# Fitting a minibinder to a LEA-2 domain

The surface covered by the binder consisted of several strands, a short helix and nearby loops, with hydrophobic side chains lying among polar ones. It belonged to a late embryogenesis abundant LEA-2 subgroup domain-containing protein from Cytophagales.

Target sequence: MNKYSLRLHVRISFLFIGIIFSSCNEPVPPEYTGIENIVVEEINSESARLTGDVILMSEEKISWNIRDVDIDVFQDNRTVGNLKITDKSKIEFGENTVPVILNINLKEVGKLNSLLSLLVSKSITVSLKGNIKVGKFVYNKVLPVDEIIEFQLEK

Starting binder, 69 residues: SEEIKRLKAGRKAALAEVERQHKNGEPPKLKLRIKYNGKTYEYTLSSDDPEDMEFQVSFLYQFAMLKAQ

Modelled complex:
């Protein structure tokens, strides 16, 4: 084989490998479209435990899993709650429902004027910081979350 | 709405019972049954602090009224 023929063959092989790896590593993130069926499951002087169903819209035809969610909720630099999933959730093309648990620290929320917000329907601004673990088969990836949202109890 | 009026009346009664228990030195304990959207939710509340009891009652009823709308 001559030098020119060998170089062309190697270039084609590298392009094919690069295409395969790019396809495997960067799925399109699902879109959050809402939360449904929110219920206060338990309450005591320290905390409230809420459950709900997060609705996600995925344009990705390849299925994957949300394997863990651990997101802290902050208000005024104080941790007021934590968000987790109840179980691993398979995400498929189209609409997906992800059961979640929100634990609220009522002592911190009460100290931060939560009672006033409930009584006068004021909105509150919270910061979400934590991680989402996603994966397929044996492959895992941790996605950081660092978001600021405005939450209002009254619609 | 009749459901919202019933929830407001329930909240008022629960808060009055918390105040009565506090004034009478009774152990702070309250069992609530809150109905909205065709389902009944039961909560057993206890706290050494009457302000915590009032907060828990207010939280549960405000949540119920928001869901009932």
């Amino acid at each position: 084989m001559n030098k020119y023929s060998l170089r062309l063959h190697v270039r084609i092989s590298f392009l094919f490998i690069g295409i395969i790896f790019s396809s495997c590593n960067e799925p399109v993130p699902p879109e959050y479209t809402g939360i449904e069926n929110i219920v206060v499951e338990e309450i005591n002087s320290e905390s409230a435990r809420l459950t709900g169903d997060v609705i996600l819209m995925s344009e990705e035809k390849i299925s994957w899993n949300i394997r863990d969610v651990d997101i802290d909720v902050f208000q005024d630099n104080r941790t007021v709650g934590n968000l987790k999933i109840t179980d691993k959730s398979k995400i498929e093309f189209g609409e997906n429902t992800v059961p979640v648990i929100l634990n609220i620290n009522l002592k911190e929320v009460g100290k931060l004027n939560s009672l006033l917000s409930l009584l006068v329907s004021k909105s509150i601004t919270v910061s979400l910081k934590g991680n989402i673990k996603v994966g397929k088969f044996v492959y895992n990836k941790v996605l950081p979350v660092d978001e600021i949202i405005e939450f209002q109890l009254e619609k | 709405s009749e459901e919202i009026k019933r929830l407001k009346a329930g909240r008022k009664a629960a808060l009055a019972e918390v105040e009565r228990q506090h004034k009478n030195g009774e152990p702070p304990k309250l069992k609530l049954r809150i109905k909205y959207n065709g389902k009944t939710y039961e909560y057993t509340l206890s706290s050494d602090d009457p302000e915590d009891m009032e907060f828990q009652v207010s939280f549960l009823y405000q949540f119920a009224m928001l869901k009932a709308q």

All structures and binding effects came from computation rather than measurement. Each step made substitutions in the incumbent, the best design up to that point.

## 1. Q56L and F63V

Q56L and F63V changed the binder's second helix. The starting design had no reliable pose, so neither original residue had assignable contacts. Against the incumbent, the variant was predicted to bind more weakly. It also lacked a reliable pose, leaving no contacts to explain the result.

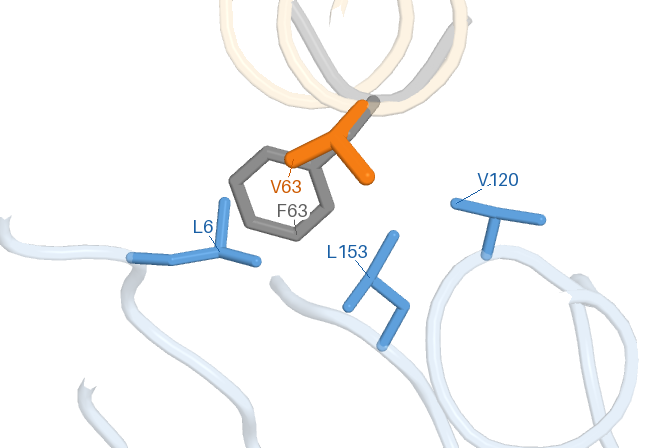
F63V near target L6, V120 and L153, with the old binder overlaid on the new pose (old side chain gray, new orange, target blue). The close-ups each come from a single predicted structure, whose polar contacts are dashed; the text follows the consensus of the predictions, so the two can differ.

## 2. T44E and F55R

T44E in the binder's second strand and F55R in its second helix put charges at positions with no established contacts. The prediction was a probably worse binder. The pose stayed uncertain, and the two effects could not be separated.

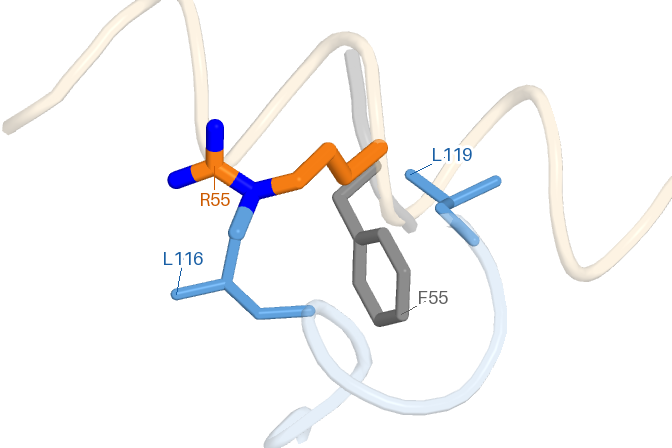
F55R near target L116 and L119, with the old binder overlaid on the new pose.

## 3. K67Q

K67Q removed a positive charge late in the binder's second helix, where the lysine had no known partner. The variant showed improved predicted binding and became the incumbent. A credible pose emerged, with Q67 against target I38. A neutral side chain may have suited that hydrophobic neighbor better.

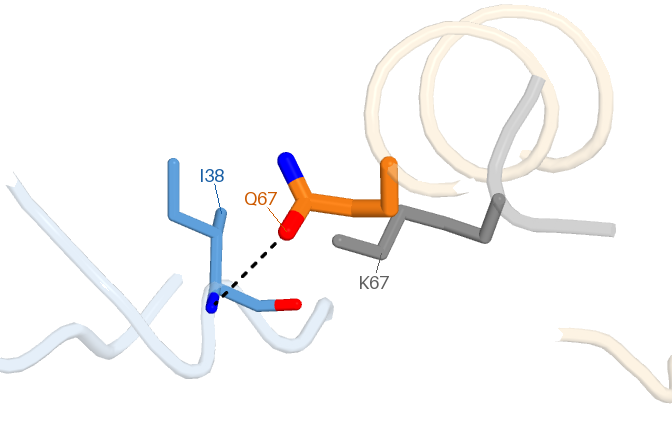
K67Q beside target I38.

## 4. F55N

F55N replaced a binder ring that rested on target L106, V109 and G110. The substitution pushed predicted binding sharply downward. The pose became unreliable, suggesting that, in this background, a small polar amide could not replace the ring's hydrophobic packing.

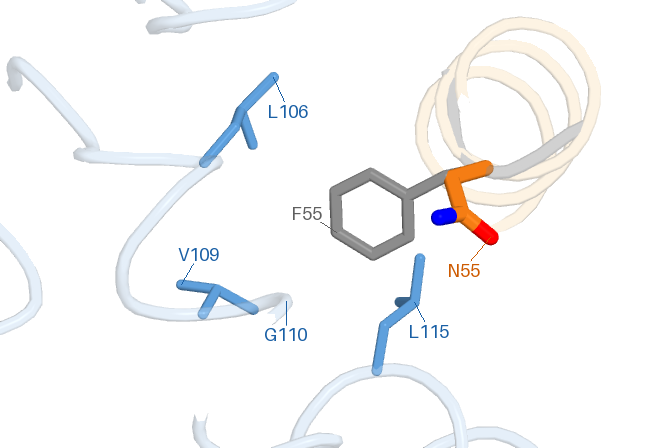
F55N near target L106, V109, G110 and L115, overlaid on the earlier pose.

## 5. L45I and F55Y

L45I altered a residue of the binder's second strand that grazed target I43, while F55Y added a hydroxyl to the ring against target L106, V109 and G110. Compared with the incumbent, the variant was expected to bind far more weakly. No dependable pose remained, and either conservative substitution could have been responsible.

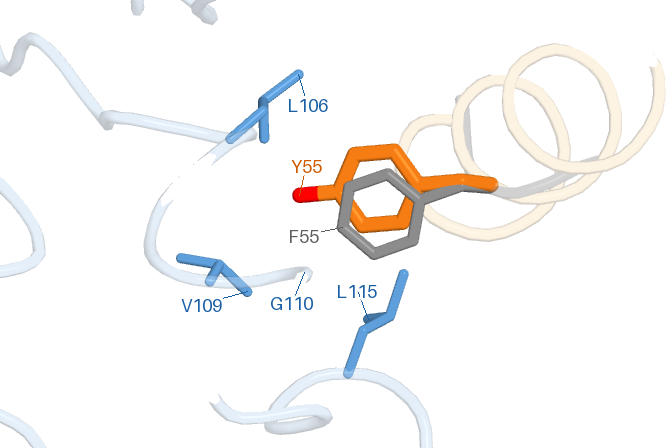
F55Y near target L106, V109, G110 and L115, overlaid on the earlier pose.

## 6. L66F

L66F enlarged a residue of the binder's second helix that lay against target L153. The model indicated a probably worse binder. F66 still met L153, but binder Q62 lost it, and binder I4 and K8 lost their packing and salt bridge, respectively, with target E154. The bulkier ring may have displaced the target's tail.

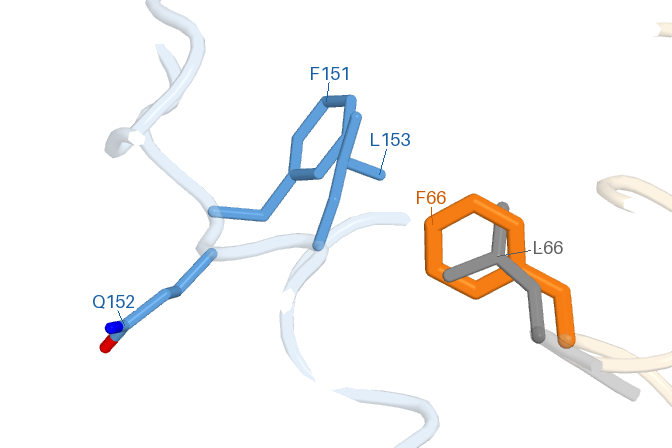
L66F beside target F151, Q152 and L153.

## 7. F55Y and F59Y

F55Y and F59Y added hydroxyls to neighboring rings on the binder's second helix. F55 contacted target L106, V109 and G110, and F59 sat among target I43, A48, L50, I104 and L106. The variant showed greatly reduced predicted binding, with no trustworthy pose. Burying a hydroxyl in F59's hydrophobic pocket was plausibly costly, but F55Y had also appeared in step 5 and could have contributed.

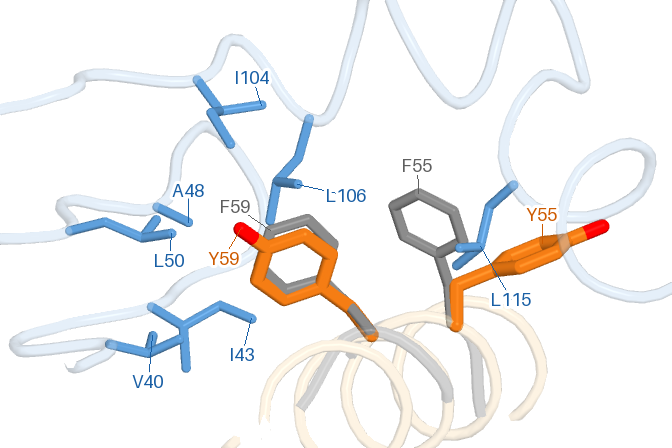
F59Y and F55Y near target I43, A48, L50, I104 and L106, overlaid on the earlier pose.

## 8. S47L and Q62R

S47L changed a binder loop residue that brushed target S45, and Q62R changed a second-helix residue packed against target L153. Together they drove predicted binding steeply down. The pose was no longer reliable. A long, charged arginine may have fitted poorly among the target's leucines, though its effect was not isolated.

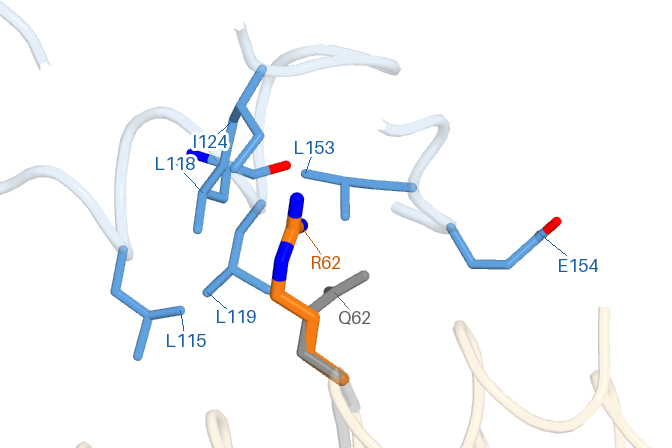
Q62R near target L115, L118, L119, L153 and E154, overlaid on the earlier pose.

## 9. Y43W

Y43W enlarged a ring on the binder's second strand that packed on target V40 and hydrogen-bonded to its backbone. Variant and incumbent were predicted to bind about equally, so the incumbent stayed. W43 kept both interactions and reached target I43. Losses elsewhere may have offset that gain: binder Y41 left target V39, binder Q67 left target I38, and binder D52 lost its hydrogen bond to target S45.

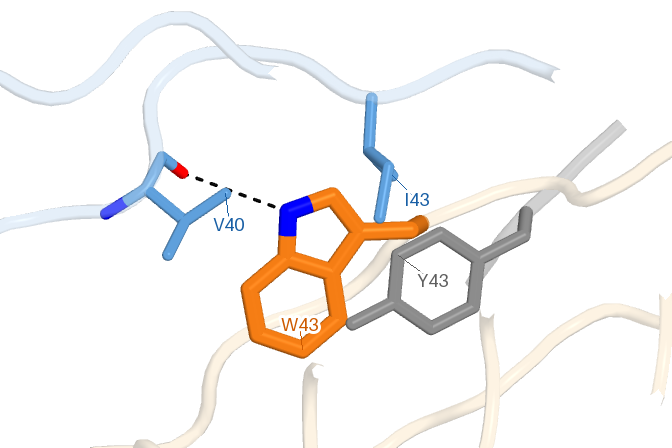
Y43W beside target V40 and I43.

## 10. Y41R

Y41R replaced a ring on the binder's second strand that leaned on target V39. The prediction was a much better binder, and it became the incumbent. R41 still packed on V39, while binder Y36 and N37 gained hydrogen bonds to the backbones of target V40 and I38, respectively. Binder I4 lost target E154, and binder F55 lost target L106. The flexible arginine perhaps let the binder settle closer to the target's strand.

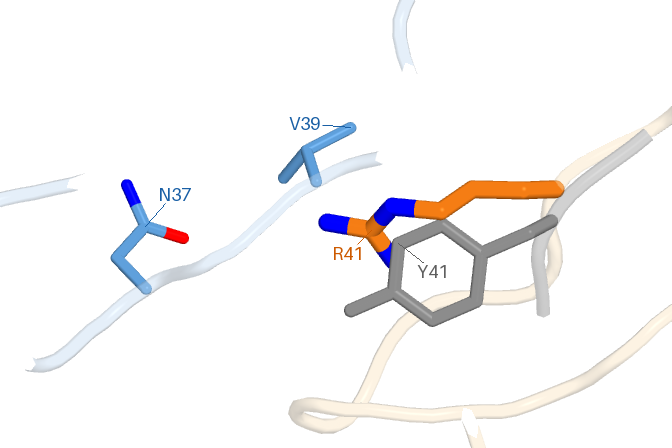
Y41R beside target N37 and V39.

## 11. Y36E and Y43M

Y36E and Y43M removed a tyrosine from each binder strand. Both tyrosines hydrogen-bonded to the backbone of target V40, with Y36 also packing on target V39 and Y43 on V40. The variant showed far weaker predicted binding and no dependable pose. Removing both aromatic donors probably loosened the hold on this strand, although their shares remained unknown.

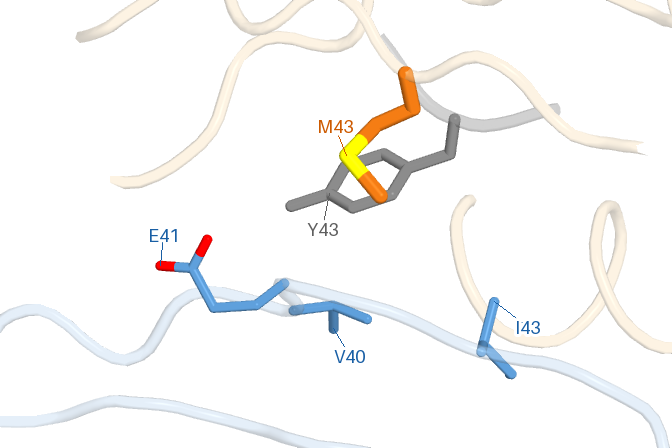
Y43M beside target V40, E41 and I43.

## 12. E3A

E3A trimmed a residue in the binder's first helix that had no lasting target contact. Predicted binding essentially went nowhere, and the incumbent was kept. The alanine made no steady contact either, as expected away from the interface.

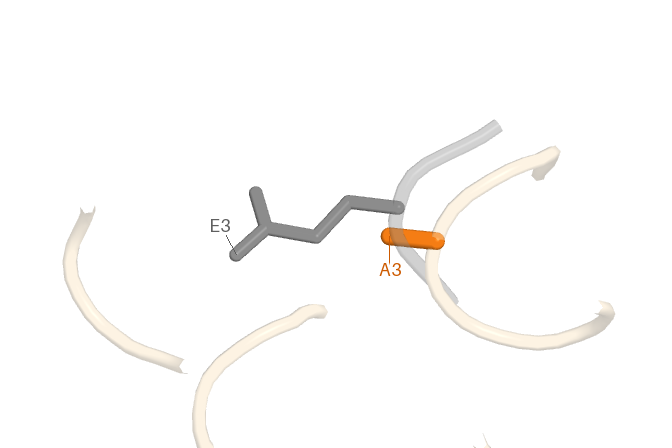
E3A, with no target residue close enough to draw.

## 13. F55N and Q56M

F55N and Q56M changed adjacent residues in the binder's second helix. F55 now touched target V109, G110 and L118, and Q56 touched target I43 and N44. Against the incumbent, the variant was predicted to bind more tightly, and it took over.

N55 retained only target G110, while M56 covered target I43, N44 and S45. Binder D52 gained a salt bridge to target K107 and binder I4 regained target E154, though binder E54 lost target L115 and binder F59 lost target I43. Methionine's packing and the salt bridge may have compensated for the missing ring. Since Y41R had also arrived after step 4, Q56M could not take sole credit for the reversal.

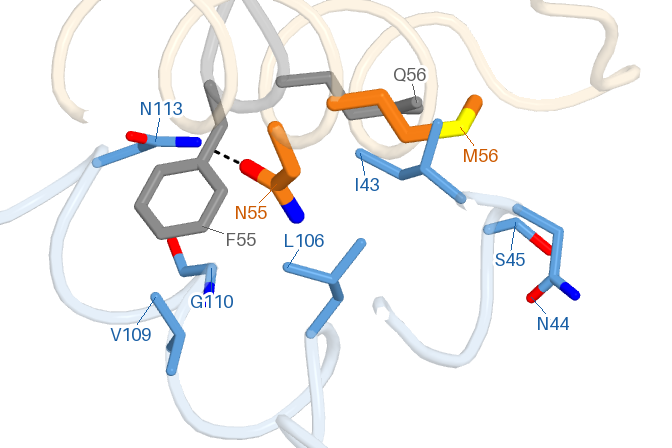
F55N and Q56M beside target I43, N44, S45, V109 and G110.

## 14. R11M and L60A

R11M removed a hydrogen bond from the binder's first helix to the backbone of target K155. L60A shortened a second-helix residue packed on target V40 and I43. The model indicated a much worse binder.

The pose shifted, with M11 on target L118 and A60 only grazing target I43. Binder L45 and F59 picked up target I43 and V40, respectively, but binder K8 lost its salt bridge, and binder Y36 and N37 lost their hydrogen bonds. Either missing side chain may have allowed the slip.

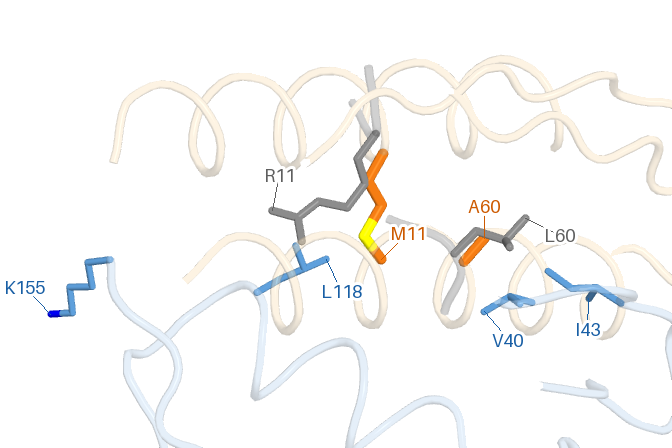
L60A and R11M near target V40, I43, L118 and K155.

## 15. L45H

L45H put a polar ring on the binder's second strand, where leucine only skimmed target I43. The variant showed sharply reduced predicted binding and no reliable pose. So light a contact did not explain this; the leucine may have supported the binder's own fold.

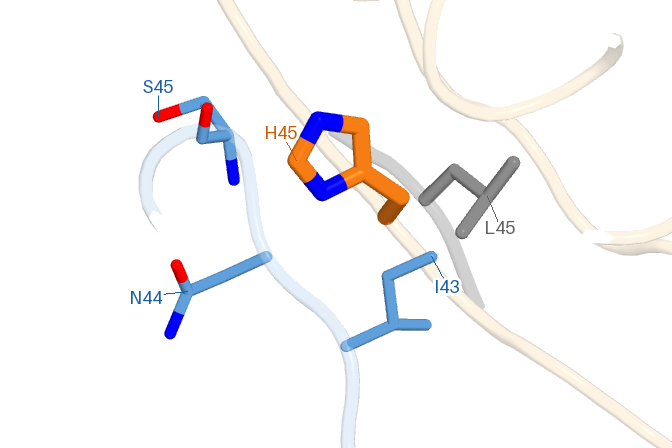
L45H near target I43, N44 and S45, overlaid on the earlier pose.

## 16. F63L

F63L shrank a residue of the binder's second helix that covered target I38, V40 and L50. Predicted binding barely moved, and the incumbent stayed. L63 kept I38 and L50, apparently enough hydrophobic contact. Binder Q67 gained a hydrogen bond to the backbone of target I38, while binder Q62 lost one to that of target E154.

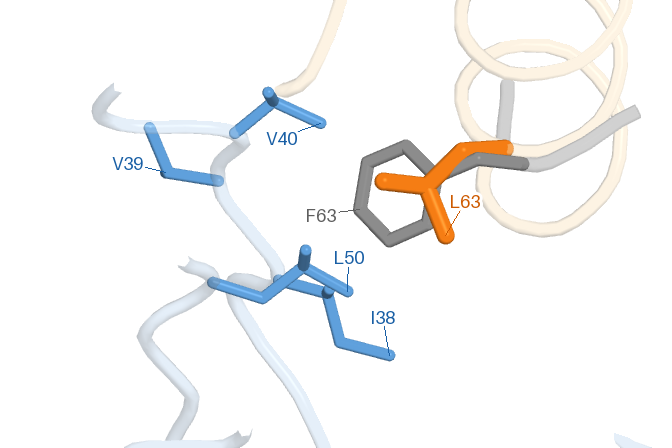
F63L beside target I38, V39, V40 and L50.

## 17. Q67Y

Q67Y enlarged a second-helix binder residue that by now only brushed target I38. Relative to the incumbent, the variant was predicted to bind more weakly. Y67 packed on target Y4, S5 and L6 and hydrogen-bonded to the backbone of target I38, while binder N37 lost its bond there. The tyrosine may have displaced a more useful interaction.

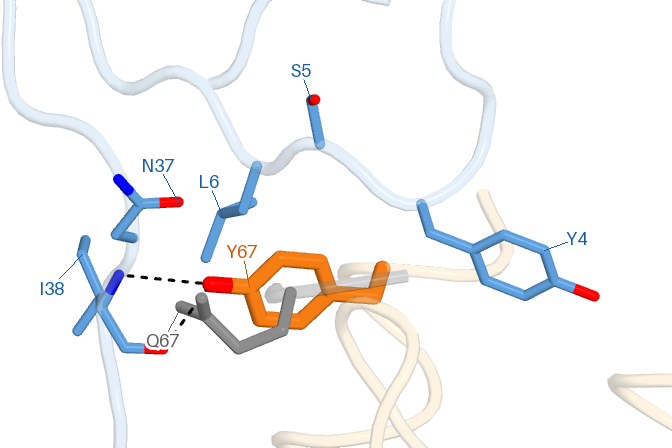
Q67Y beside target Y4, S5, L6, N37 and I38.

## What the target wanted

The best design came from step 13 and carried K67Q, Y41R, F55N and Q56M. It had a confident modelled interface and far better predicted binding than the start.

Final binder: SEEIKRLKAGRKAALAEVERQHKNGEPPKLKLRIKYNGKTREYTLSSDDPEDMENMVSFLYQFAMLQAQ

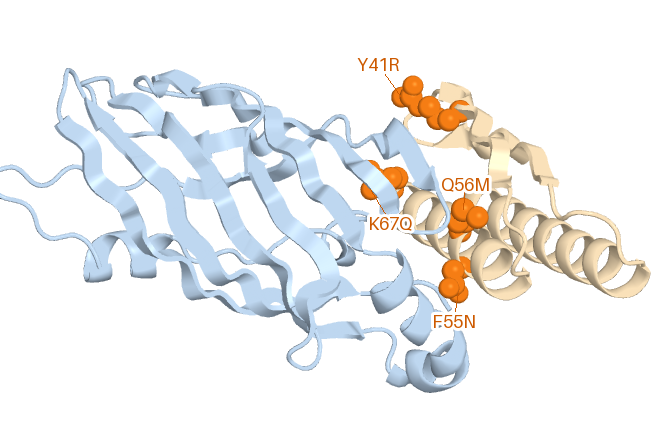
The final complex, with the target pale blue, the binder pale orange and the substituted side chains as orange spheres.

The predictions favored a hydrophobic face on the binder's second helix: F59 among target A48, L50, I104 and L106, L60 on target V40 and I43, and phenylalanine or leucine at 63 over target I38 and L50. Binder N55 was favored only in the later background, alongside M56.

Polar contacts framed this core. Binder Y36, N37 and Y43 (or W43) bonded to the target backbone at I38 and V40, and the predictions strongly preferred arginine to tyrosine at binder position 41. Binder D52 paired with target K107, while binder K8, R11, Q62 and Q69 held the target's tail at E154 and K155.

The predictions argued against histidine at binder position 45, phenylalanine at 66, and lysine or tyrosine in place of glutamine at 67. With less certainty, because the substitutions came in pairs, they also disfavored tyrosine at 55 or 59, arginine at 62, and removing both strand tyrosines or both R11 and L60.